Designing a minibinder against an L,D-transpeptidase domain

A lone tryptophan stands out in a binding site otherwise rich in proline and alanine, most of it laid out in loops. The site belongs to our target, an L,D-transpeptidase catalytic domain-containing protein from Pseudomonadota, and the sequence here may be just one domain of it.

Target sequence: MEIVVSPEGWIDWGAGRRRCALGKGGVRPDKREGDGATPAGRFPLRRALYRPDHGPAPATALPCAAIAPEDGWGDDPADPAAYNRPVRLPHPARHERMWRDDALYDLVIVIGHNDDPPVPGLGSAVFVHLARPDWGPTEGCVALTRADMLELLAAAAPGDALVVMQP

The binder is a miniprotein of 65 residues with three helices.

Starting sequence: DEFFDFADEKGYYSKAKARRFLKEAEEQLRIFEKVGKRRGNPAYGKRLRRNFERNARRFRAILAR

Modelled complex:
């Protein structure tokens, strides 16, 4: 199954067009770390993550794991060994905390952007996650409502891909 | 499974949360049954249904405490 994302801000996995938020830098094929862009291209779905204190494990055929308070994600190009990879906190180099203070990472799909192997500087931590209540832009992720994410996760399986259309 | 037991041991589940999460788990089962038919794998469907039903039963047990 291909999950299509348009530069105009819709997502469709065969269930009709749904709204999504995209990176504040728009859609770009040549994403770089920190540019705020959503990468154009085809990205395999790797696994789902969820906050076990904010909801039940989602319905999905994807590999699925709970987020823990000690979960980070490396985003420092100067730390190539951890760049665009899970890290255990505390971690000495720059990273994200996956256990956020808001609801954005309550449900996450990890996709195959710059991950085989990661190349430092070409972008990190590009996920599908939950949209802000005000639908503000992301830093490069694709964001949709909790209801739509649960439906997407129920449809998703290993071998499926996110396809972000060229602008 | 391991995700439920971990969260329960950490004290994440109040009765109010368990009631809310039970409702969401039951809704996810309904969504899965509509969508899972399109994927066409009986072993996949049976395993995921058992997992949902187990999670729903666990949240009901929290409500009964």
């Amino acid at each position: 199954m291909e999950i299509v994302v348009s530069p105009e801000g819709w997502i469709d996995w065969g269930a009709g067009r749904r709204r999504c938020a995209l990176g504040k830098g728009g859609v770009r094929p040549d994403k770089r770390e920190g540019d705020g862009a959503t990468p154009a291209g085809r990205f395999p779905l790797r696994r789902a993550l969820y906050r076990p204190d904010h909801g039940p494990a989602p319905a999905t055929a994807l590999p699925c794991a709970a987020i823990a308070p000690e979960d980070g994600w490396g985003d420092d190009p100067a730390d190539p060994a951890a760049y665009n990879r899970p890290v255990r906190l505390p971690h000495p180099a720059r990273h994200e905390r996956m256990w956020r203070d808001d609801a954005l990472y309550d449900l996450v799909i990890v996709i195959g952007h710059n991950d085989d192997p990661p190349v430092p500087g070409l972008g990190s931590a590009v996920f599908v996650h939950l949209a802000r209540p005000d639908w503000g832009p992301t830093e490069g992720c694709v964001a949709l409502t909790r209801a739509d994410m649960l439906e997407l996760l129920a449809a998703a399986a290993p071998g499926d891909a996110l396809v972000v259309m060229q602008p | 499974d391991e995700f439920f037991d971990f969260a329960d041991e950490k004290g994440y589940y109040s009765k109010a949360k368990a009631r809310r999460f039970l409702k969401e788990a039951e809704e996810q089962l309904r969504i899965f049954e509509k969508v899972g038919k399109r994927r066409g794998n009986p072993a996949y469907g049976k395993r995921l249904r058992r997992n949902f039903e187990r999670n729903a039963r666990r949240f009901r047990a929290i409500l009964a405490r």

Every structure and verdict that follows reflects how a structure prediction model sees the interface, and none comes from an experiment.

At the start, binder helix 2 runs along the target loop from Asp53 to Pro56 and continues to the target helix bearing Leu150 and Glu151. Binder helix 1 rests near target Pro52 and Ala66, while helix 3 covers target Ala59 to Ala61. The tryptophan, target Trp99, meets binder Tyr12. Each mutant is made from the running best and compared with it, and all mutations are in the binder.

1. What happens if helix 2 takes both Phe21Lys and Arg38Tyr? Prediction: computed binding goes down sharply. Binder Phe21 lies against target Asp53, His54, Gly55 and Pro56, whereas binder Arg38 only grazes target Gly14. The mutant cannot be placed reliably on the target. A flat ring can cover a glycine and proline surface in a way that a flexible, charged lysine cannot, so losing it is the likelier cause, although the two mutations are not separated. The starting design remains the running best.

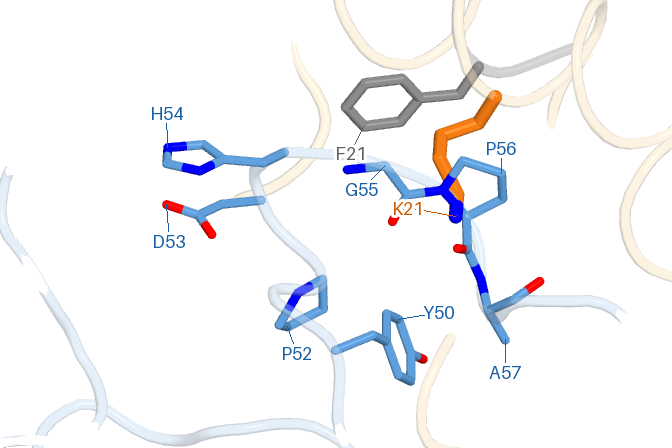
Phe21Lys overlaid on the earlier design's pose near target Asp53 to Pro56, with the old side chain gray, the new one orange and target residues blue. Each close-up shows one of several predicted models, with close polar atoms joined by dashes; the text goes by what most predictions agree on, which may be fewer bonds.

2. How much can one methylene group matter, when Gln28Asn removes it from helix 2? Prediction: the mutation is predicted to be highly beneficial. Binder Gln28 rests on target Leu150, while Asn28 only brushes that leucine and the target loop from Pro56 to Ala59. Elsewhere, binder Phe3 picks up target Ala68. Such light contacts do not explain so large a gain, though the shorter amide may let the helix settle more comfortably against the loop. Gln28Asn is carried forward.

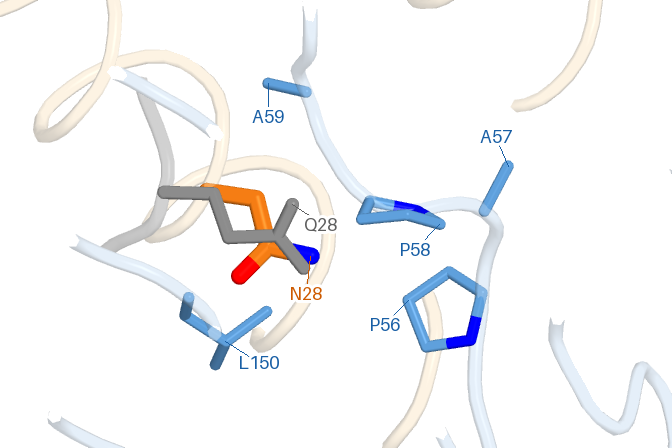
Gln28Asn with target Pro56, Ala57, Pro58, Ala59 and Leu150.

3. What does a hydroxyl do in helix 1, added by Phe3Tyr? Prediction: computed binding hardly moves. Binder Phe3 touches target Pro52, Ala66 and Ala68, and the tyrosine keeps only a glancing contact with Ala66. Since that packing is lost at no clear cost, the ring probably contributes little. The running best stays as it is.

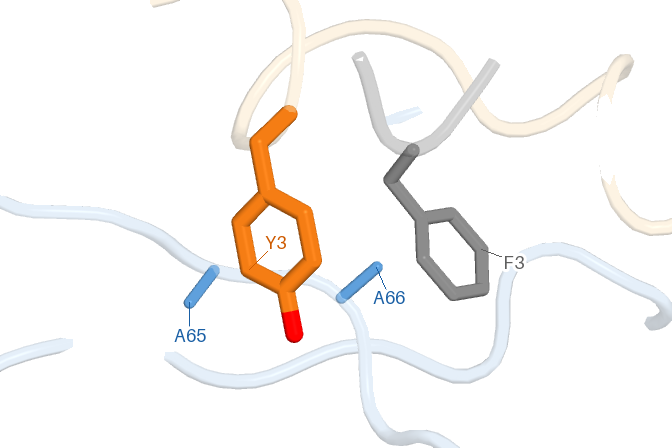
Phe3Tyr near target Ala65 and Ala66, with the old binder overlaid on the new pose.

4. Suppose we pair Lys17Ala in helix 2 with Leu48Phe in helix 3: what follows? Prediction: together they are predicted to be very harmful. Binder Lys17 donates a hydrogen bond to the backbone of target Asp53, and binder Leu48 sits on target Ala59 and Thr60. No dependable arrangement emerges for the mutant. Alanine cannot make that bond, and phenylalanine may be too bulky against the loop, so either could be responsible. Neither is kept.

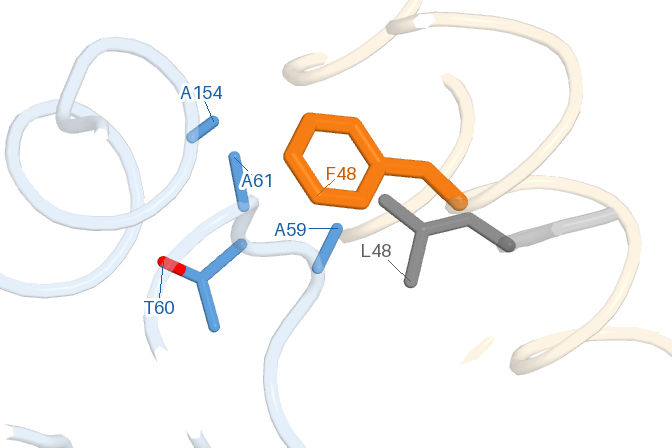
Leu48Phe with target Ala59, Thr60, Ala61 and Ala154.

5. What if two rings become leucines, through Phe3Leu and Phe21Leu? Prediction: computed binding goes down a long way. In the running best, binder Phe3 meets target Pro52, Ala66 and Ala68, and binder Phe21 covers target Asp53 to Pro56. The mutant's position is too uncertain to assign contacts. Position 3 has already tolerated a change, so suspicion falls on position 21, where hydrophobicity without a broad, flat face may be insufficient. The pair is set aside.

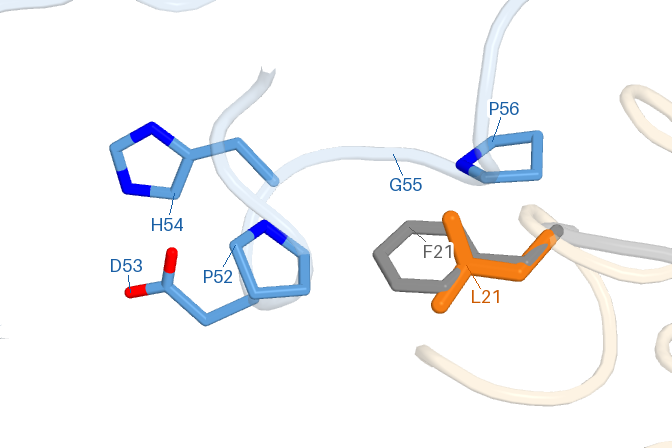
Phe21Leu overlaid on the earlier design's pose, beside target Pro52 to Pro56.

6. Does the position of a branch matter, as with Ile31Leu in helix 2? Prediction: this exchange is predicted to be helpful. Binder Ile31 contacts target Glu151, and Leu31 extends that contact to target Leu150 and Ala154. Binder Asn28 also gains a hydrogen bond to the backbone of target Ala57. Leucine branches farther from the main chain, which plausibly spreads its methyl groups over more of the target helix. Ile31Leu joins the running best.

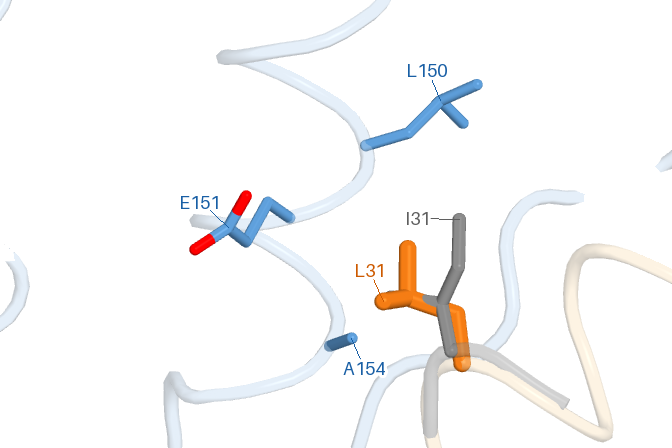
Ile31Leu with target Leu150, Glu151 and Ala154.

7. How does the binder respond to Phe6Tyr in helix 1 along with Phe21Glu? Prediction: the combination is predicted to be strongly deleterious. Binder Phe6 leans on target Pro69, and binder Phe21 still covers target Asp53 to Pro56, but the mutant finds no convincing placement. Glutamate removes the ring and would bring a negative charge close to target Asp53. Each replacement of Phe21 has now come with a large predicted loss, though always alongside another mutation. The running best is unchanged.

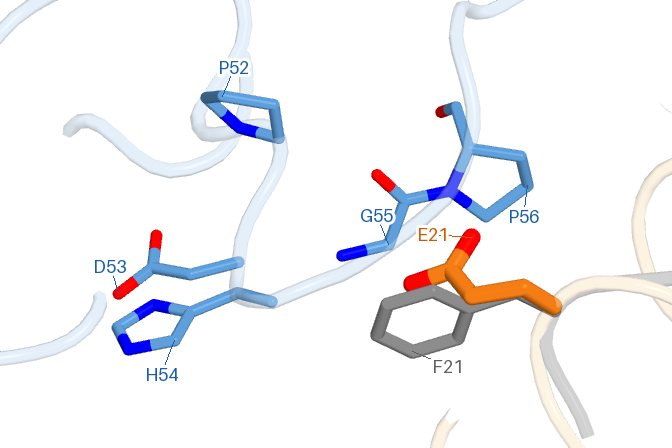
Phe21Glu overlaid on the earlier design's pose, beside target Pro52 to Pro56.

8. What should we expect from Asn41Arg, in the loop between helices 2 and 3? Prediction: it is predicted to be neutral. Binder Asn41 has no lasting contact with the target, while the arginine forms a salt bridge with target Asp160. An exposed ion pair may only repay the cost of shedding water and ordering a long side chain. The mutation is not adopted.

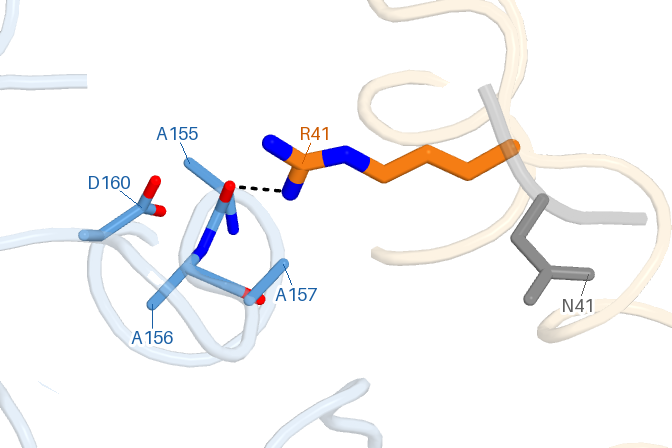
Asn41Arg with target Ala155, Ala156, Ala157 and Asp160.

9. What comes of Leu31Tyr in helix 2 combined with Tyr44Leu in helix 3? Prediction: computed binding goes down steeply. Binder Tyr31 keeps target Glu151 and Ala154, and even hydrogen bonds to the glutamate, but gives up target Leu150. Binder Leu44 retains target Ala61 and loses target Pro158. The bond from binder Asn28 to the target Ala57 backbone also disappears. The bulkier residue at 31 may push helix 2 out of position, but the blame cannot be divided. Both mutations are dropped.

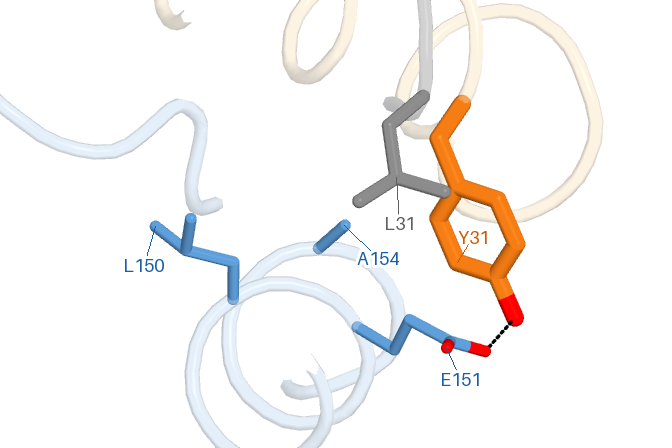
Leu31Tyr with target Leu150, Glu151 and Ala154.

10. And if helix 1 receives both Phe3Leu and Ala7Leu? Prediction: computed binding goes up. Binder position 3 trades target Tyr50 and Ala66 for Ala68 while keeping Pro52. Binder Ala7 has no consistent partner in the running best, whereas Leu7 reaches target Pro52 and Trp99. Farther away, binder Arg47 gains a hydrogen bond to the target Ala61 backbone, and binder Val35 loses target Ala155. Covering the proline and tryptophan rings with leucine is an attractive explanation, although Ala7Leu is not tested alone. Both are kept, and the tolerance of Leu3 here strengthens the case against Phe21Leu in mutant 5.

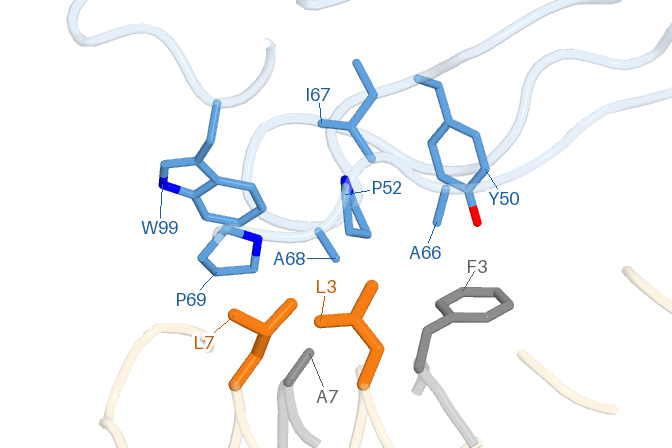
Phe3Leu and Ala7Leu with target residues including Pro52, Ala66, Ala68 and Trp99.

11. Where do Leu48Val and Phe59Tyr, both in helix 3, take the design? Prediction: the pair is predicted to be beneficial. Binder Val48 touches target Ala59 and Thr60, just as the leucine does. Binder Phe59 makes no persistent contact in the running best, but Tyr59 lies against target Pro56, and binder Tyr44 picks up target Pro158. A smaller residue at 48 might let the helix approach more closely, or the tyrosine might suit a partly exposed proline. Both enter the running best, with the credit unassigned.

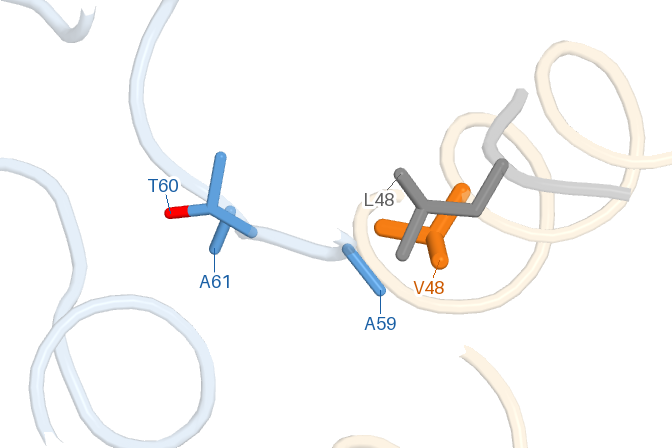
Leu48Val with target Ala59, Thr60 and Ala61.

12. What is the effect of Tyr44Thr in helix 3? Prediction: the change is predicted to be harmless, with no gain either. Binder Thr44 holds target Ala61 but loses the tyrosine's contact with target Pro158. Meanwhile, binder Leu3 picks up target Pro52, and binder Val48 slips off target Thr60. The ring at 44 thus seems dispensable, which points toward Leu31Tyr as the trouble in mutant 9. The running best keeps Tyr44.

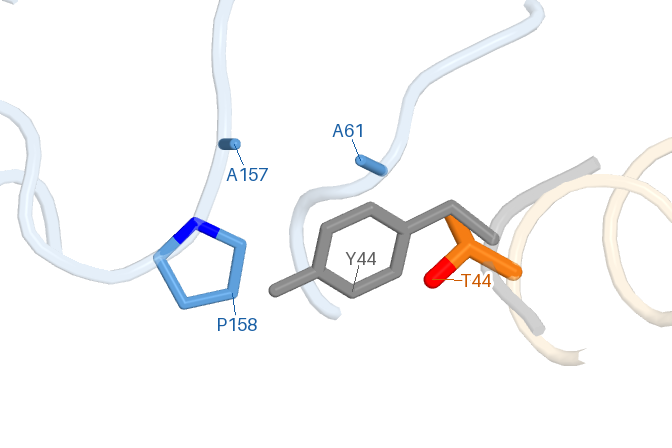
Tyr44Thr with target Ala61, Ala157 and Pro158.

13. How do two loop arginines, Tyr12Arg and Asn41Arg, fare together? Prediction: they are predicted to be severely deleterious. Binder Tyr12 rests against target Asp53 and Trp99, and binder Asn41 has no regular partner. The mutant yields no trustworthy complex, so the contacts cannot tell us whether the lost ring, the added charge or their combination matters. The running best stands.

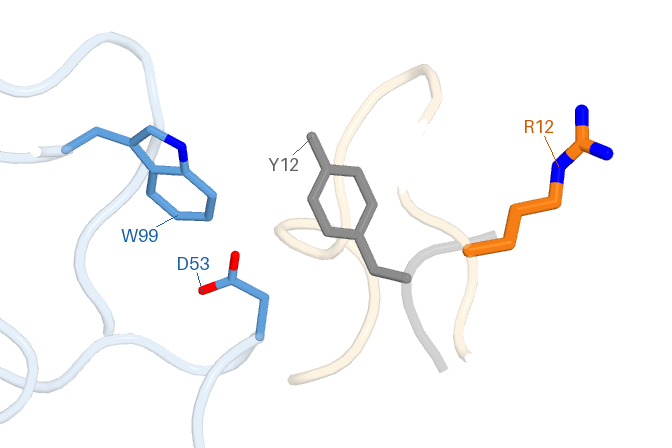
Tyr12Arg with target Asp53 and Trp99.

14. What, then, does Tyr12Arg do alone? Prediction: computed binding stays about level. Binder Arg12 gives up target Trp99 and forms a salt bridge with target Asp53, but it also approaches the positive charge of target Arg51. These effects may roughly cancel. The loss in mutant 13 therefore depends on adding Asn41Arg, despite its neutral showing in an earlier design. Tyr12 stays.

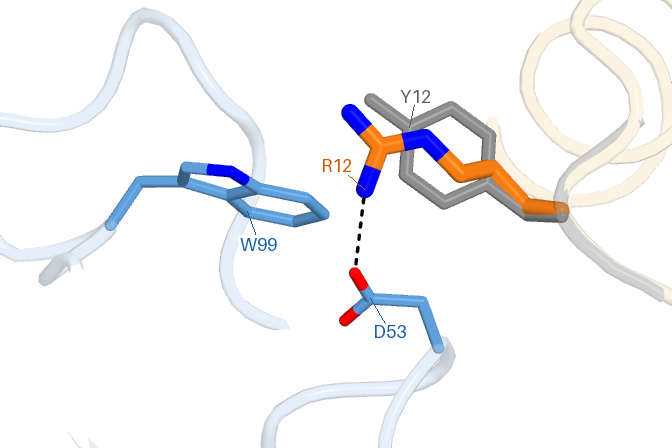
Tyr12Arg beside target Asp53 and Trp99.

15. What happens when Asn41Arg is joined by Arg49Ile in helix 3? Prediction: this mutant is predicted to be very harmful to binding. Neither original residue holds a stable contact with the target, and the mutant has no well-defined placement, so the contacts offer no explanation. Asn41Arg is shared with mutant 13 and may disturb the binder's loop in this background, but Arg49Ile could also contribute. Neither is carried forward.

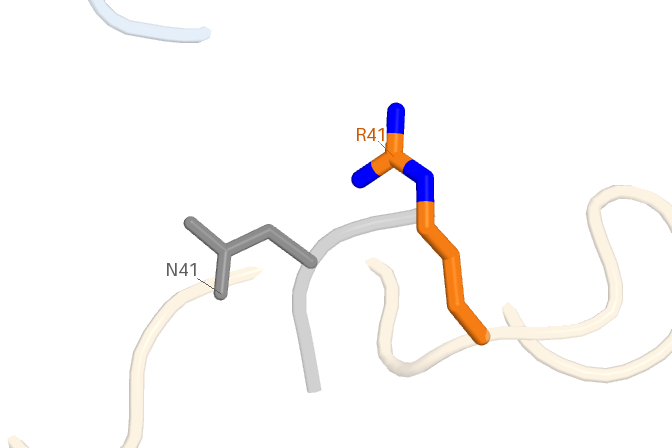
Asn41Arg overlaid on the earlier design's pose, with no target residue near enough to be drawn.

16. What about Tyr12Arg with Gly45Ala in helix 3? Prediction: the pair is predicted to be neutral. Binder Arg12 again leaves target Trp99 and pairs with target Asp53, close to the like charge of target Arg51. Binder position 45 has no regular target contact as either glycine or alanine. Alanine generally favors a helix, but no benefit shows here, and the running best is retained.

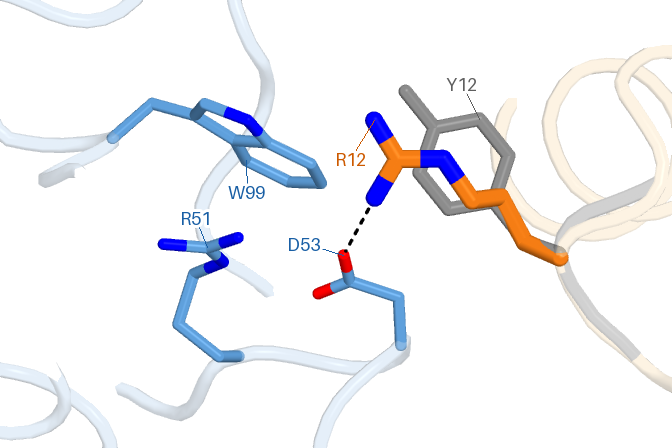
Tyr12Arg with target Arg51, Asp53 and Trp99.

The overall best is mutant 11, which carries Phe3Leu, Ala7Leu, Gln28Asn, Ile31Leu, Leu48Val and Phe59Tyr. Its computed binding is far better than that of the starting design, and its interface is predicted with confidence.

Final sequence: DELFDFLDEKGYYSKAKARRFLKEAEENLRLFEKVGKRRGNPAYGKRVRRNFERNARRYRAILAR

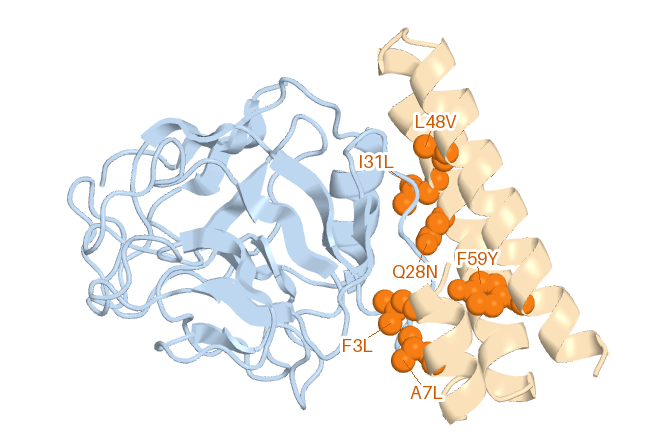
The whole final complex, with the target pale blue, the binder pale orange and the side chains that differ from the start shown as orange spheres.

So what does this target want from a binder? The predictions favor close-fitting, mostly nonpolar side chains over its prolines and alanines, together with hydrogen bonds to exposed loop backbone. On binder helix 2, the clearest preferences are a short amide, Asn28, beside target Ala57, and Leu31 against target Leu150, Glu151 and Ala154. Paired mutations also support keeping the flat ring of binder Phe21 over target Asp53 to Pro56 and, less certainly, the bond from binder Lys17 to the target Asp53 backbone.

On the other helices, the predictions favor two pairs: binder Leu3 with Leu7, which reaches target Pro52 and Trp99, and binder Val48 with Tyr59, which meets target Pro56. Binder positions 3, 12 and 44 accept some variation. The changes to avoid, all judged from double mutants, are replacing Phe21, putting aromatic bulk at binder positions 31 or 48, and combining Asn41Arg with Tyr12Arg or Arg49Ile. New salt bridges from the binder's loops bring no predicted gain.